# Design review: a minibinder for a CarD-like/TRCF domain

The target is a CarD-like/TRCF RNAP-interacting domain-containing protein from Lachnospiraceae, and this sequence may be one domain of it: MFNKGDKIVYPVYGGGIVEDIEKTENGECYYLIKTLFGGLKIKLSTAKAENIGLRKVSSEDEIIETIKQVNSSNIVSSDNWNQRYKENLEKIKTGRLMEVAEVAKNLNSREKRRNLSGVEKKMFTNAKQIIVSEIILSNNIVKEKAEELLANLLFNC

The starting design is an 87-residue helical minibinder: RSFSDEFNEIMRELQQIMGEFARREDREVSRELRRLFADAAREVRESGSSEAAEDFIDFFQDLAGLFGDEKAAAEIERLKERFLRRQ

Folding the sequences together gives this model.
């Protein structure tokens, strides 16, 4: 259950805010969500929110701990390009910070080796944007600082 | 109508939708999207299962969403509803 003003993460689309809750004449309730990046307005049935994996933004400490845990782990990916892409997409769809960070770390490693396709570059951008938007909402800092924090915690260690 | 006929109809329509989606991207991304579709379609044909066909449709719906292509995502959703209704 979410309230007006709650900071949330919407799977695939990233961090946002519940701007309002509407009730129709039929008694159906909807969240009105605005994403941080792009300002996309999404109307989401309250009944569907849990099913899609909508969640509250994690605390600053939880975000840092999760990213450090991902950074210290060995991430194994498929040698098959199609299977690797499907696996990464499924992780992003979960909306869970650990899963999205694993995708970002994997794709960063491939980019350093110049082994990132055009479609994978779009996915890498999406994964980074999701994490950065959550950091911004949780730490209440500007985008540039959130990007720096992510890079220091996940990409430089 | 047999599953094979229904499947072939759905695949043709999905291929058309993905073709339009791919044309909205640059040449490199377009080529990669077409390769993804061809490979996934082959896997589903080898499987021959309704569940694999639904997963295939879901995969490309989510891909359209990741790229922010709302038109493709909506067209695929309508296609999925037709496929599921006939199962």
């Amino acid at each position: 259950m979410f309230n007006k003003g709650d900071k949330i993460v919407y799977p695939v689309y990233g961090g946002g805010i519940v701007e309002d809750i509407e009730k129709t004449e039929n008694g159906e309730c909807y969240y009105l969500i605005k994403t941080l990046f792009g300002g996309l307005k999404i109307k989401l049935s309250t009944a569907k929110a849990e099913n899609i994996g909508l969640r509250k933004v994690s605390s600053e400490d939880e975000i840092i701990e999760t990213i450090k845990q991902v950074n210290s782990s060995n991430i194994v990916s498929s040698d098959n390009w199609n299977q690797r892409y499907k696996e990464n997409l499924e992780k992003i769809k979960t909306g869970r910070l650990m899963e999205v960070a694993e995708v970002a770390k994997n794709l960063n490693s491939r980019e350093k080796r110049r082994n990132l396709s055009g479609v994978e570059k779009k996915m890498f951008t999406n994964a980074k944007q999701i994490i950065v938007s959550e950091i911004i909402l949780s730490n209440n800092i500007v985008k540039e600082k959130a990007e720096e924090l992510l890079a220091n915690l996940l990409f430089n260690c | 109508r047999s599953f094979s006929d229904e499947f072939n109809e759905i695949m043709r329509e999905l291929q058309q939708i993905m073709g339009e989606f791919a044309r909205r991207e640059d040449r490199e991304v377009s080529r990669e999207l077409r390769r993804l579709f061809a490979d996934a379609a082959r896997e589903v044909r080898e499987s021959g299962s309704s569940e694999a066909a639904e997963d295939f449709i879901d995969f490309f719906q989510d891909l359209a969403g990741l790229f922010g292509d709302e038109k493709a995502a909506a067209e695929i959703e309508r296609l999925k509803e037709r496929f599921l209704r006939r199962q």

The site is mostly helical. On the target, one stretch carries W81, N82, Y85, K86, L89, E90 and K93, and another runs from the loop residue S117 into a helix bearing G118, V119, K122, M123 and N126. Target V12, Y13, L40 and K48 complete the surface.

All structures and binding effects here are model predictions, and experiments might show something different. Each round makes several substitutions in the parent, the best design so far, and is judged against it. The first parent is the starting design, which the model cannot place on the target with confidence.

## The binder's central helices

Round 1 introduces R35Y in helix 2 with D62E and F67Q in helix 3, and the calculation disfavors the result. These substitutions trade a positive charge for an aromatic ring, lengthen an acid and make a hydrophobic position polar. Neither design has a reliable placement, so contacts cannot explain the decline.

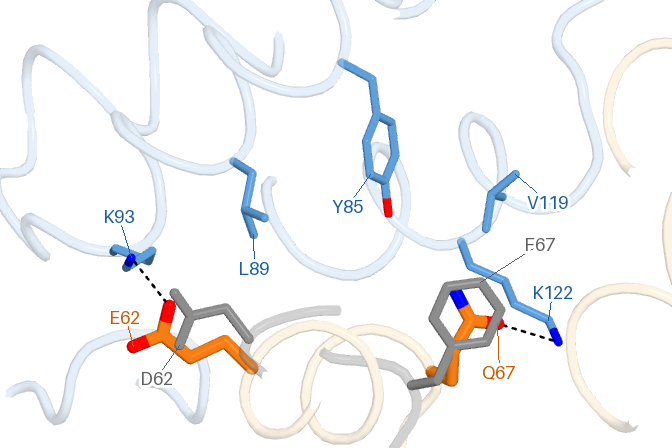
Binder D62E and F67Q with target Y85, L89, K93, V119 and K122, with old side chains in gray, new ones in orange and target residues in blue. Throughout, dashed lines are the polar contacts of just the one model drawn; only those that persist from model to model count as bonds in the text.

Round 2 pairs E32L with L36G in helix 2, giving what is expected to be a weaker binder. The pose is still uncertain. Glycine removes a hydrophobic side chain and tends to loosen a helix, which is one possible cause.

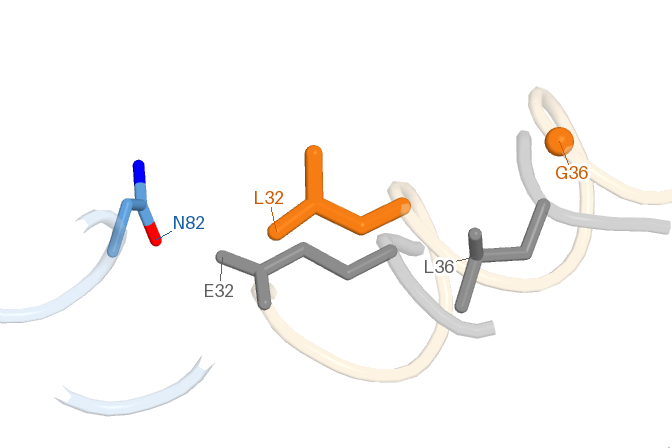
Binder E32L and L36G with target N82, the old binder laid onto the new pose.

Round 3, L36S with L66T, is disfavored by the calculation. Leucines in helices 2 and 3 become small polar residues. This may remove surface useful for folding or binding, but there is no dependable pose to check that against.

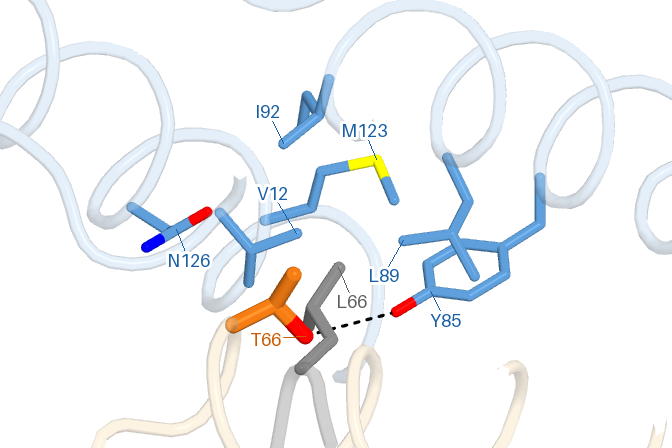
Binder L66T with target V12, Y85, L89, I92, M123 and N126.

Round 4 combines E28F, R35P, D39W and G65S, and is expected to bind more weakly. The added aromatics bring no settled placement. Proline interrupts helical hydrogen bonding, making binder P35 a suspect, though its effect cannot be separated from the others.

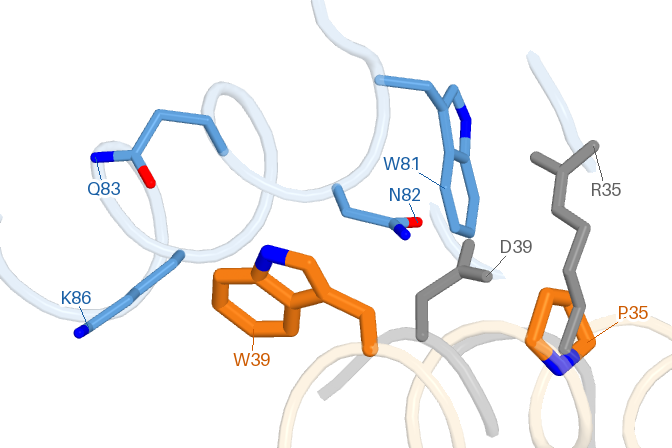
Binder D39W and R35P with target W81, N82, Q83 and K86.

Round 5 makes I10T, E32D and G65I, and the calculation favors it. The binder now has a credible pose. Its D32 lies against target W81 and V119 and hydrogen-bonds to the backbone of G118 and V119. Aspartate is well suited to accepting such bonds from the exposed amides at the start of a helix.

Binder I65 supplies a hydrophobic side chain against target V12 and Y13, while T10 in helix 1 makes no consistent contact. Both new patches plausibly help, though neither is tested alone. This design becomes the parent.

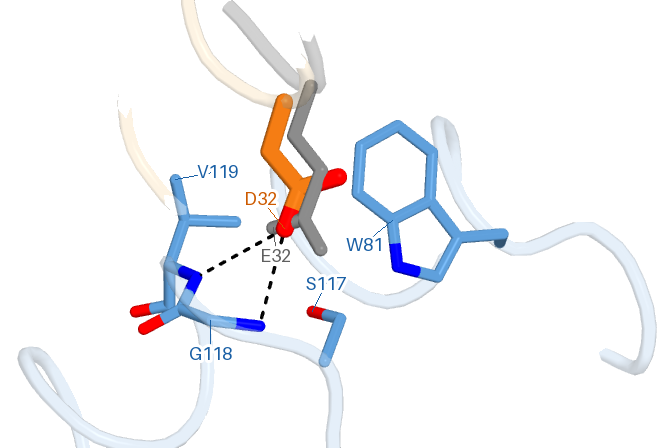
Binder E32D with target W81, S117, G118 and V119.

## The target helix from W81 to K93

Round 6 tries R35M and E43T in helix 2, with no appreciable change in predicted binding. Binder R35 rests against target W81, whereas methionine only grazes it. Threonine gives up the salt bridge from binder E43 to target K86. Neither contact appears essential, and the parent stays.

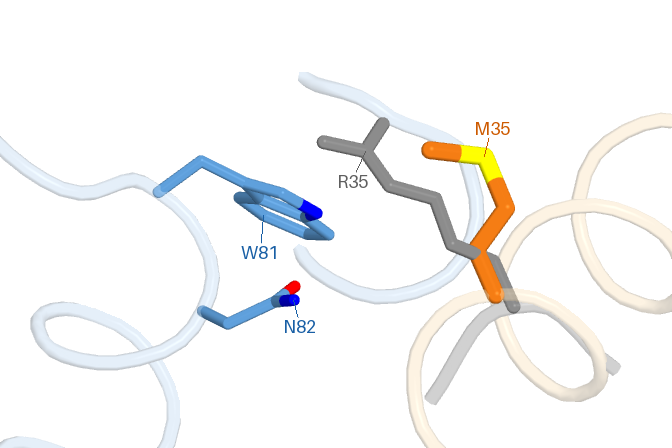
Binder R35M with target W81 and N82.

Round 7 places D58G and L63V in helix 3, and is expected to be a much stronger binder. Position 58 has no lasting target contact before or after. Binder L63 sits against target Y85, while the shorter valine only brushes Y85 and L89.

The contacts do not account for so large a gain. A smaller side chain at 63 may let the helix settle more comfortably, but D58G could also contribute. Both substitutions carry forward.

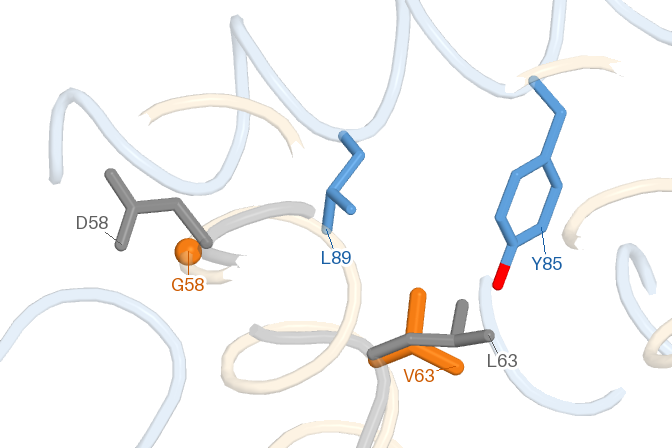
Binder L63V and D58G with target Y85 and L89.

Round 8 brings together N8E, L36F and L66I, which the calculation strongly disfavors. Binder position 8 stays clear of the target. F36 keeps the leucine's contacts with target W81 and Y85 and adds N82, and I66 meets target K122, M123 and N126 just as leucine does. Elsewhere, binder E28 loses its hydrogen bond to the backbone of target G118. These modest shifts leave the size of the drop unexplained, and the round 7 design remains the parent.

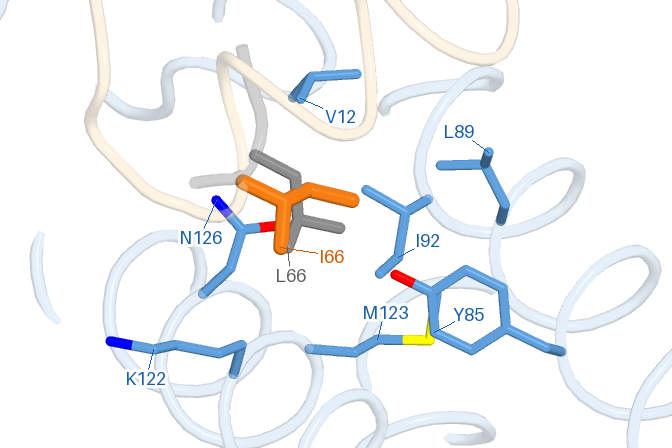
Binder L66I with target V12, Y85, L89, I92, K122, M123 and N126.

With D62A and L84E, round 9 is expected to yield a stronger binder. Binder A62 keeps the aspartate's contact with target L89 and K93 but gives up the salt bridge to K93. Alanine suits a helix and avoids placing a charge beside a leucine, which may outweigh that loss. Binder E84 in helix 4 has no steady contact, nor does the leucine it replaces, so any effect there is probably indirect.

The bond from binder E28 to target G118 disappears here too, so its loss alone is unlikely to explain round 8. This design is the new parent.

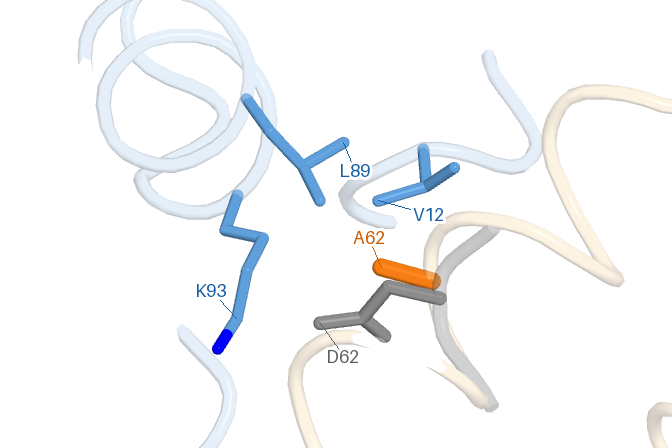
Binder D62A with target V12, L89 and K93.

Round 10 applies L36F, A40L, F59L and L66I, and is favored by the calculation. In this parent, binder L36 reaches only target Y85, whereas phenylalanine spreads across W81, N82, Y85, K86 and L89. Binder L40 reaches target K86, where alanine makes no stable contact. Binder L59 lets go of Y85, keeps K86 and L89, and adds E90. I66 retains the same partners as leucine.

Elsewhere, binder V29 gains contact with target V119, and V63 with L89. The costs are the contacts of binder D32 with V119 and R35 with W81, the salt bridge from E43 to K86, and a close approach of binder K80 to the like-charged target K93.

L36F and L66I also appear in round 8, so their value seems to depend on context, unless N8E causes that drop. One reading is that shrinking binder 59 frees room at target Y85 for a ring at 36. All four substitutions pass into the parent.

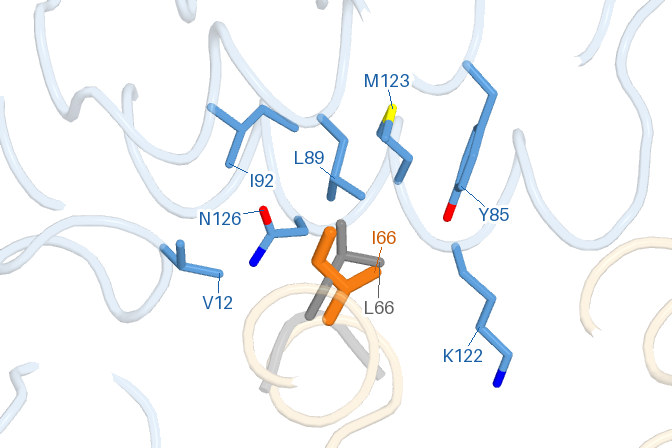
Binder L66I with target V12, Y85, L89, I92, K122, M123 and N126.

Round 11 makes F36L, L59E, F67E and E70V, and the expected binding is far weaker. Binder position 36 falls back to touching only target Y85. E59 contacts target L89 and K93 but puts its negative charge near E90. Binder E67 stays against target K122 and adds a salt bridge, while V70 in helix 4 meets target L40 as the glutamate does.

Binder D32 regains target V119, E43 regains its salt bridge to K86, the backbone of D55 hydrogen-bonds to K93, and K80 moves away from K93. Even so, these gains apparently cannot offset lost hydrophobic coverage and a new repulsion. The round 10 design remains the parent.

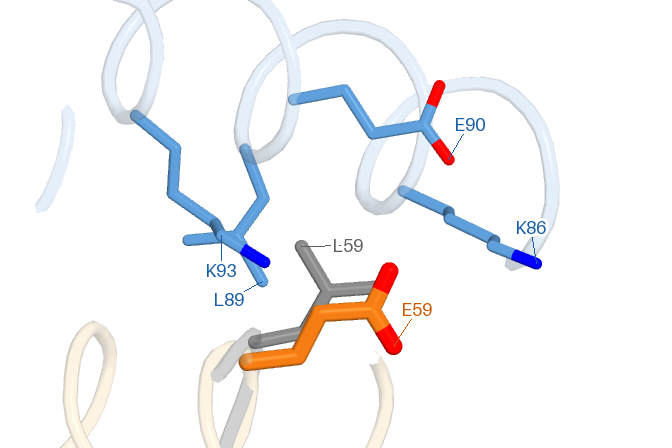
Binder L59E with target K86, L89, E90 and K93.

The calculation disfavors round 12, D39T with V63Y. Binder D39 hydrogen-bonds to target N82, which threonine hardly reaches. Binder Y63 lies against target Y85 in place of valine's contact with L89. Binder E25 loses its salt bridge to target K122 and L33 loses V119, although D32 regains V119 and K80 leaves K93. As in round 7, the design with the smaller residue at 63 fares better, suggesting that space there is limited.

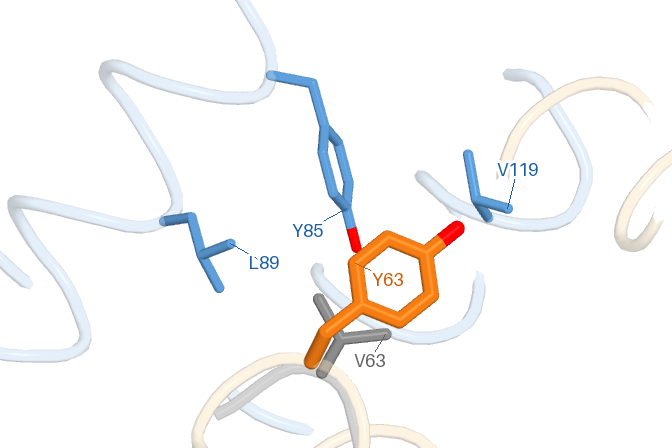
Binder V63Y with target Y85, L89 and V119.

## The rim and the binder's outer surface

Round 13 substitutes A53M, E54S and K71E, and the calculation rates it level with the parent. These positions in helices 3 and 4 make no persistent target contact in either design. The salt bridge from binder E25 to target K122 lapses without evident cost, and the parent is kept.

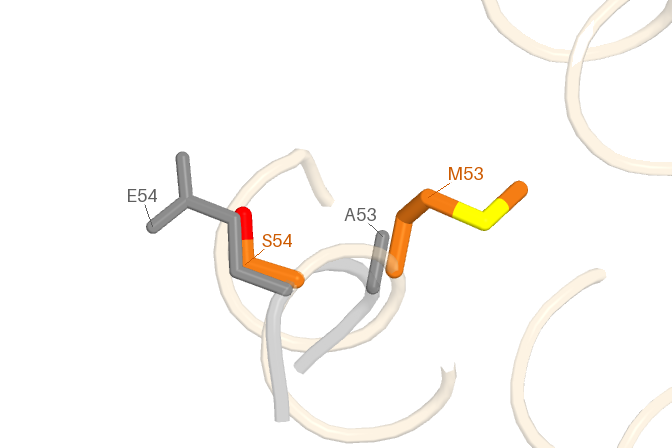
Binder A53M and E54S, with no target residue close enough to be drawn.

Round 14, A62F with E70Q, is expected to be a weaker binder. Binder A62 now sits against target V12 and L89, whereas phenylalanine keeps V12 but exchanges L89 for K93. Binder L59 also loses target E90, and K80 moves off K93. Q70 preserves the contact with target L40. The ring may be too bulky for a position where alanine fits, though removing the charge at 70 could also matter.

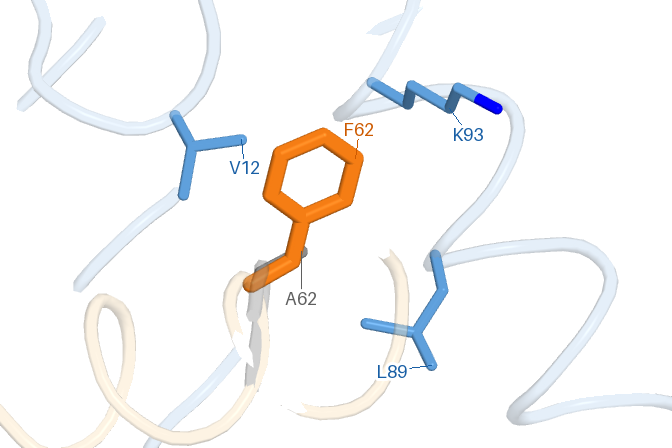
Binder A62F with target V12, L89 and K93.

For round 15, A22E, R23K and Q61T leave expected binding essentially unchanged. None of these positions in helices 1 and 3 engages the target steadily before or after, which fits their tolerance of change. The parent stands.

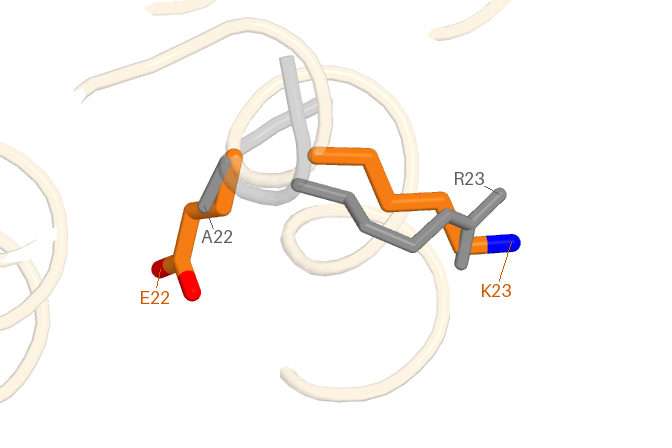
Binder A22E and R23K, with no target residue close enough to be drawn.

Round 16 combines Q15G, D39G and K71E, and is neither favored nor disfavored. Binder positions 15 and 71 remain out of contact. G39 forfeits the hydrogen bond to target N82, and the salt bridge from binder E25 to target K122 also goes. Both seem dispensable, which points toward V63Y as the likelier problem in round 12. The parent is retained.

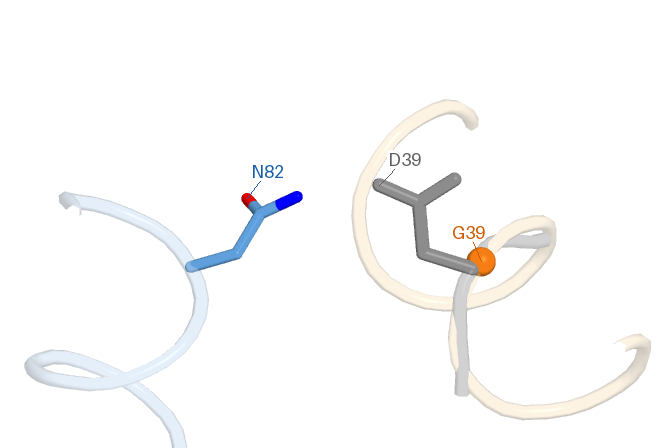
Binder D39G with target N82.

Round 17 introduces E25Q, V29D, D39S and E81D, and is expected to bind about as well as the parent. Binder Q25, in a loop, drops the salt bridge to target K122, but D29 forms one. D29 also keeps valine's contacts with target G118 and V119 and hydrogen-bonds to the V119 backbone.

Binder S39 only skims target N82, and D81 preserves the salt bridge to target K48. Binder E43 pairs with target K86 again, and K80 moves away from K93. These exchanges bring no net advantage, so none is kept.

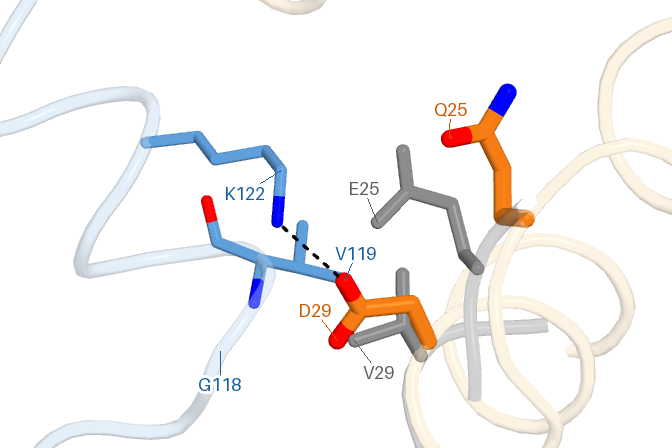
Binder V29D and E25Q with target G118, V119 and K122.

## The assembled interface

The best design comes from round 10 and carries the substitutions of rounds 5, 7, 9 and 10. It has a confidently modelled interface and is expected to be a far stronger binder than the start.

Its sequence is: RSFSDEFNETMRELQQIMGEFARREDREVSRDLRRFFADLAREVRESGSSEAAEDFIGLFQAVAIIFGDEKAAAEIERLKERFERRQ

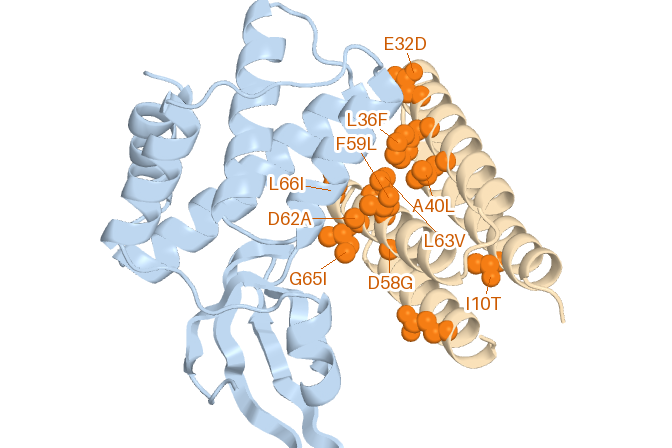
The whole final complex, with the target in pale blue, the binder in pale orange and side chains that differ from the start as orange spheres.

## What the target asks of a binder

The predictions favor broad hydrophobic coverage of the target helix from W81 to E90, with the caveat that no substitution is tested alone. An aromatic at binder 36 spans that face, accompanied by leucines at 40 and 59. Small residues, A62 and V63, suit the space beside target L89.

Around this center, the favored design uses binder I65 against target V12 and Y13, I66 against K122, M123 and N126, and F67 against K122. Binder V29 and L33 cover target V119, and aspartate is tolerated at 29. Binder D32 arrives with the first credible pose but is not among the final contacts.

The rim looks more forgiving. The polar links from binder 25, 39 and 43 can be lost with little predicted cost. Binder E70 lies against target L40, and either acid at 81 pairs with target K48. Binder K80 near target K93 is a possible liability, although designs that relieve it fare no better.

The calculations argue against bulky aromatics at binder 62 or 63, an acid at 59 near target E90, and giving up central hydrophobic contact to gain salt bridges.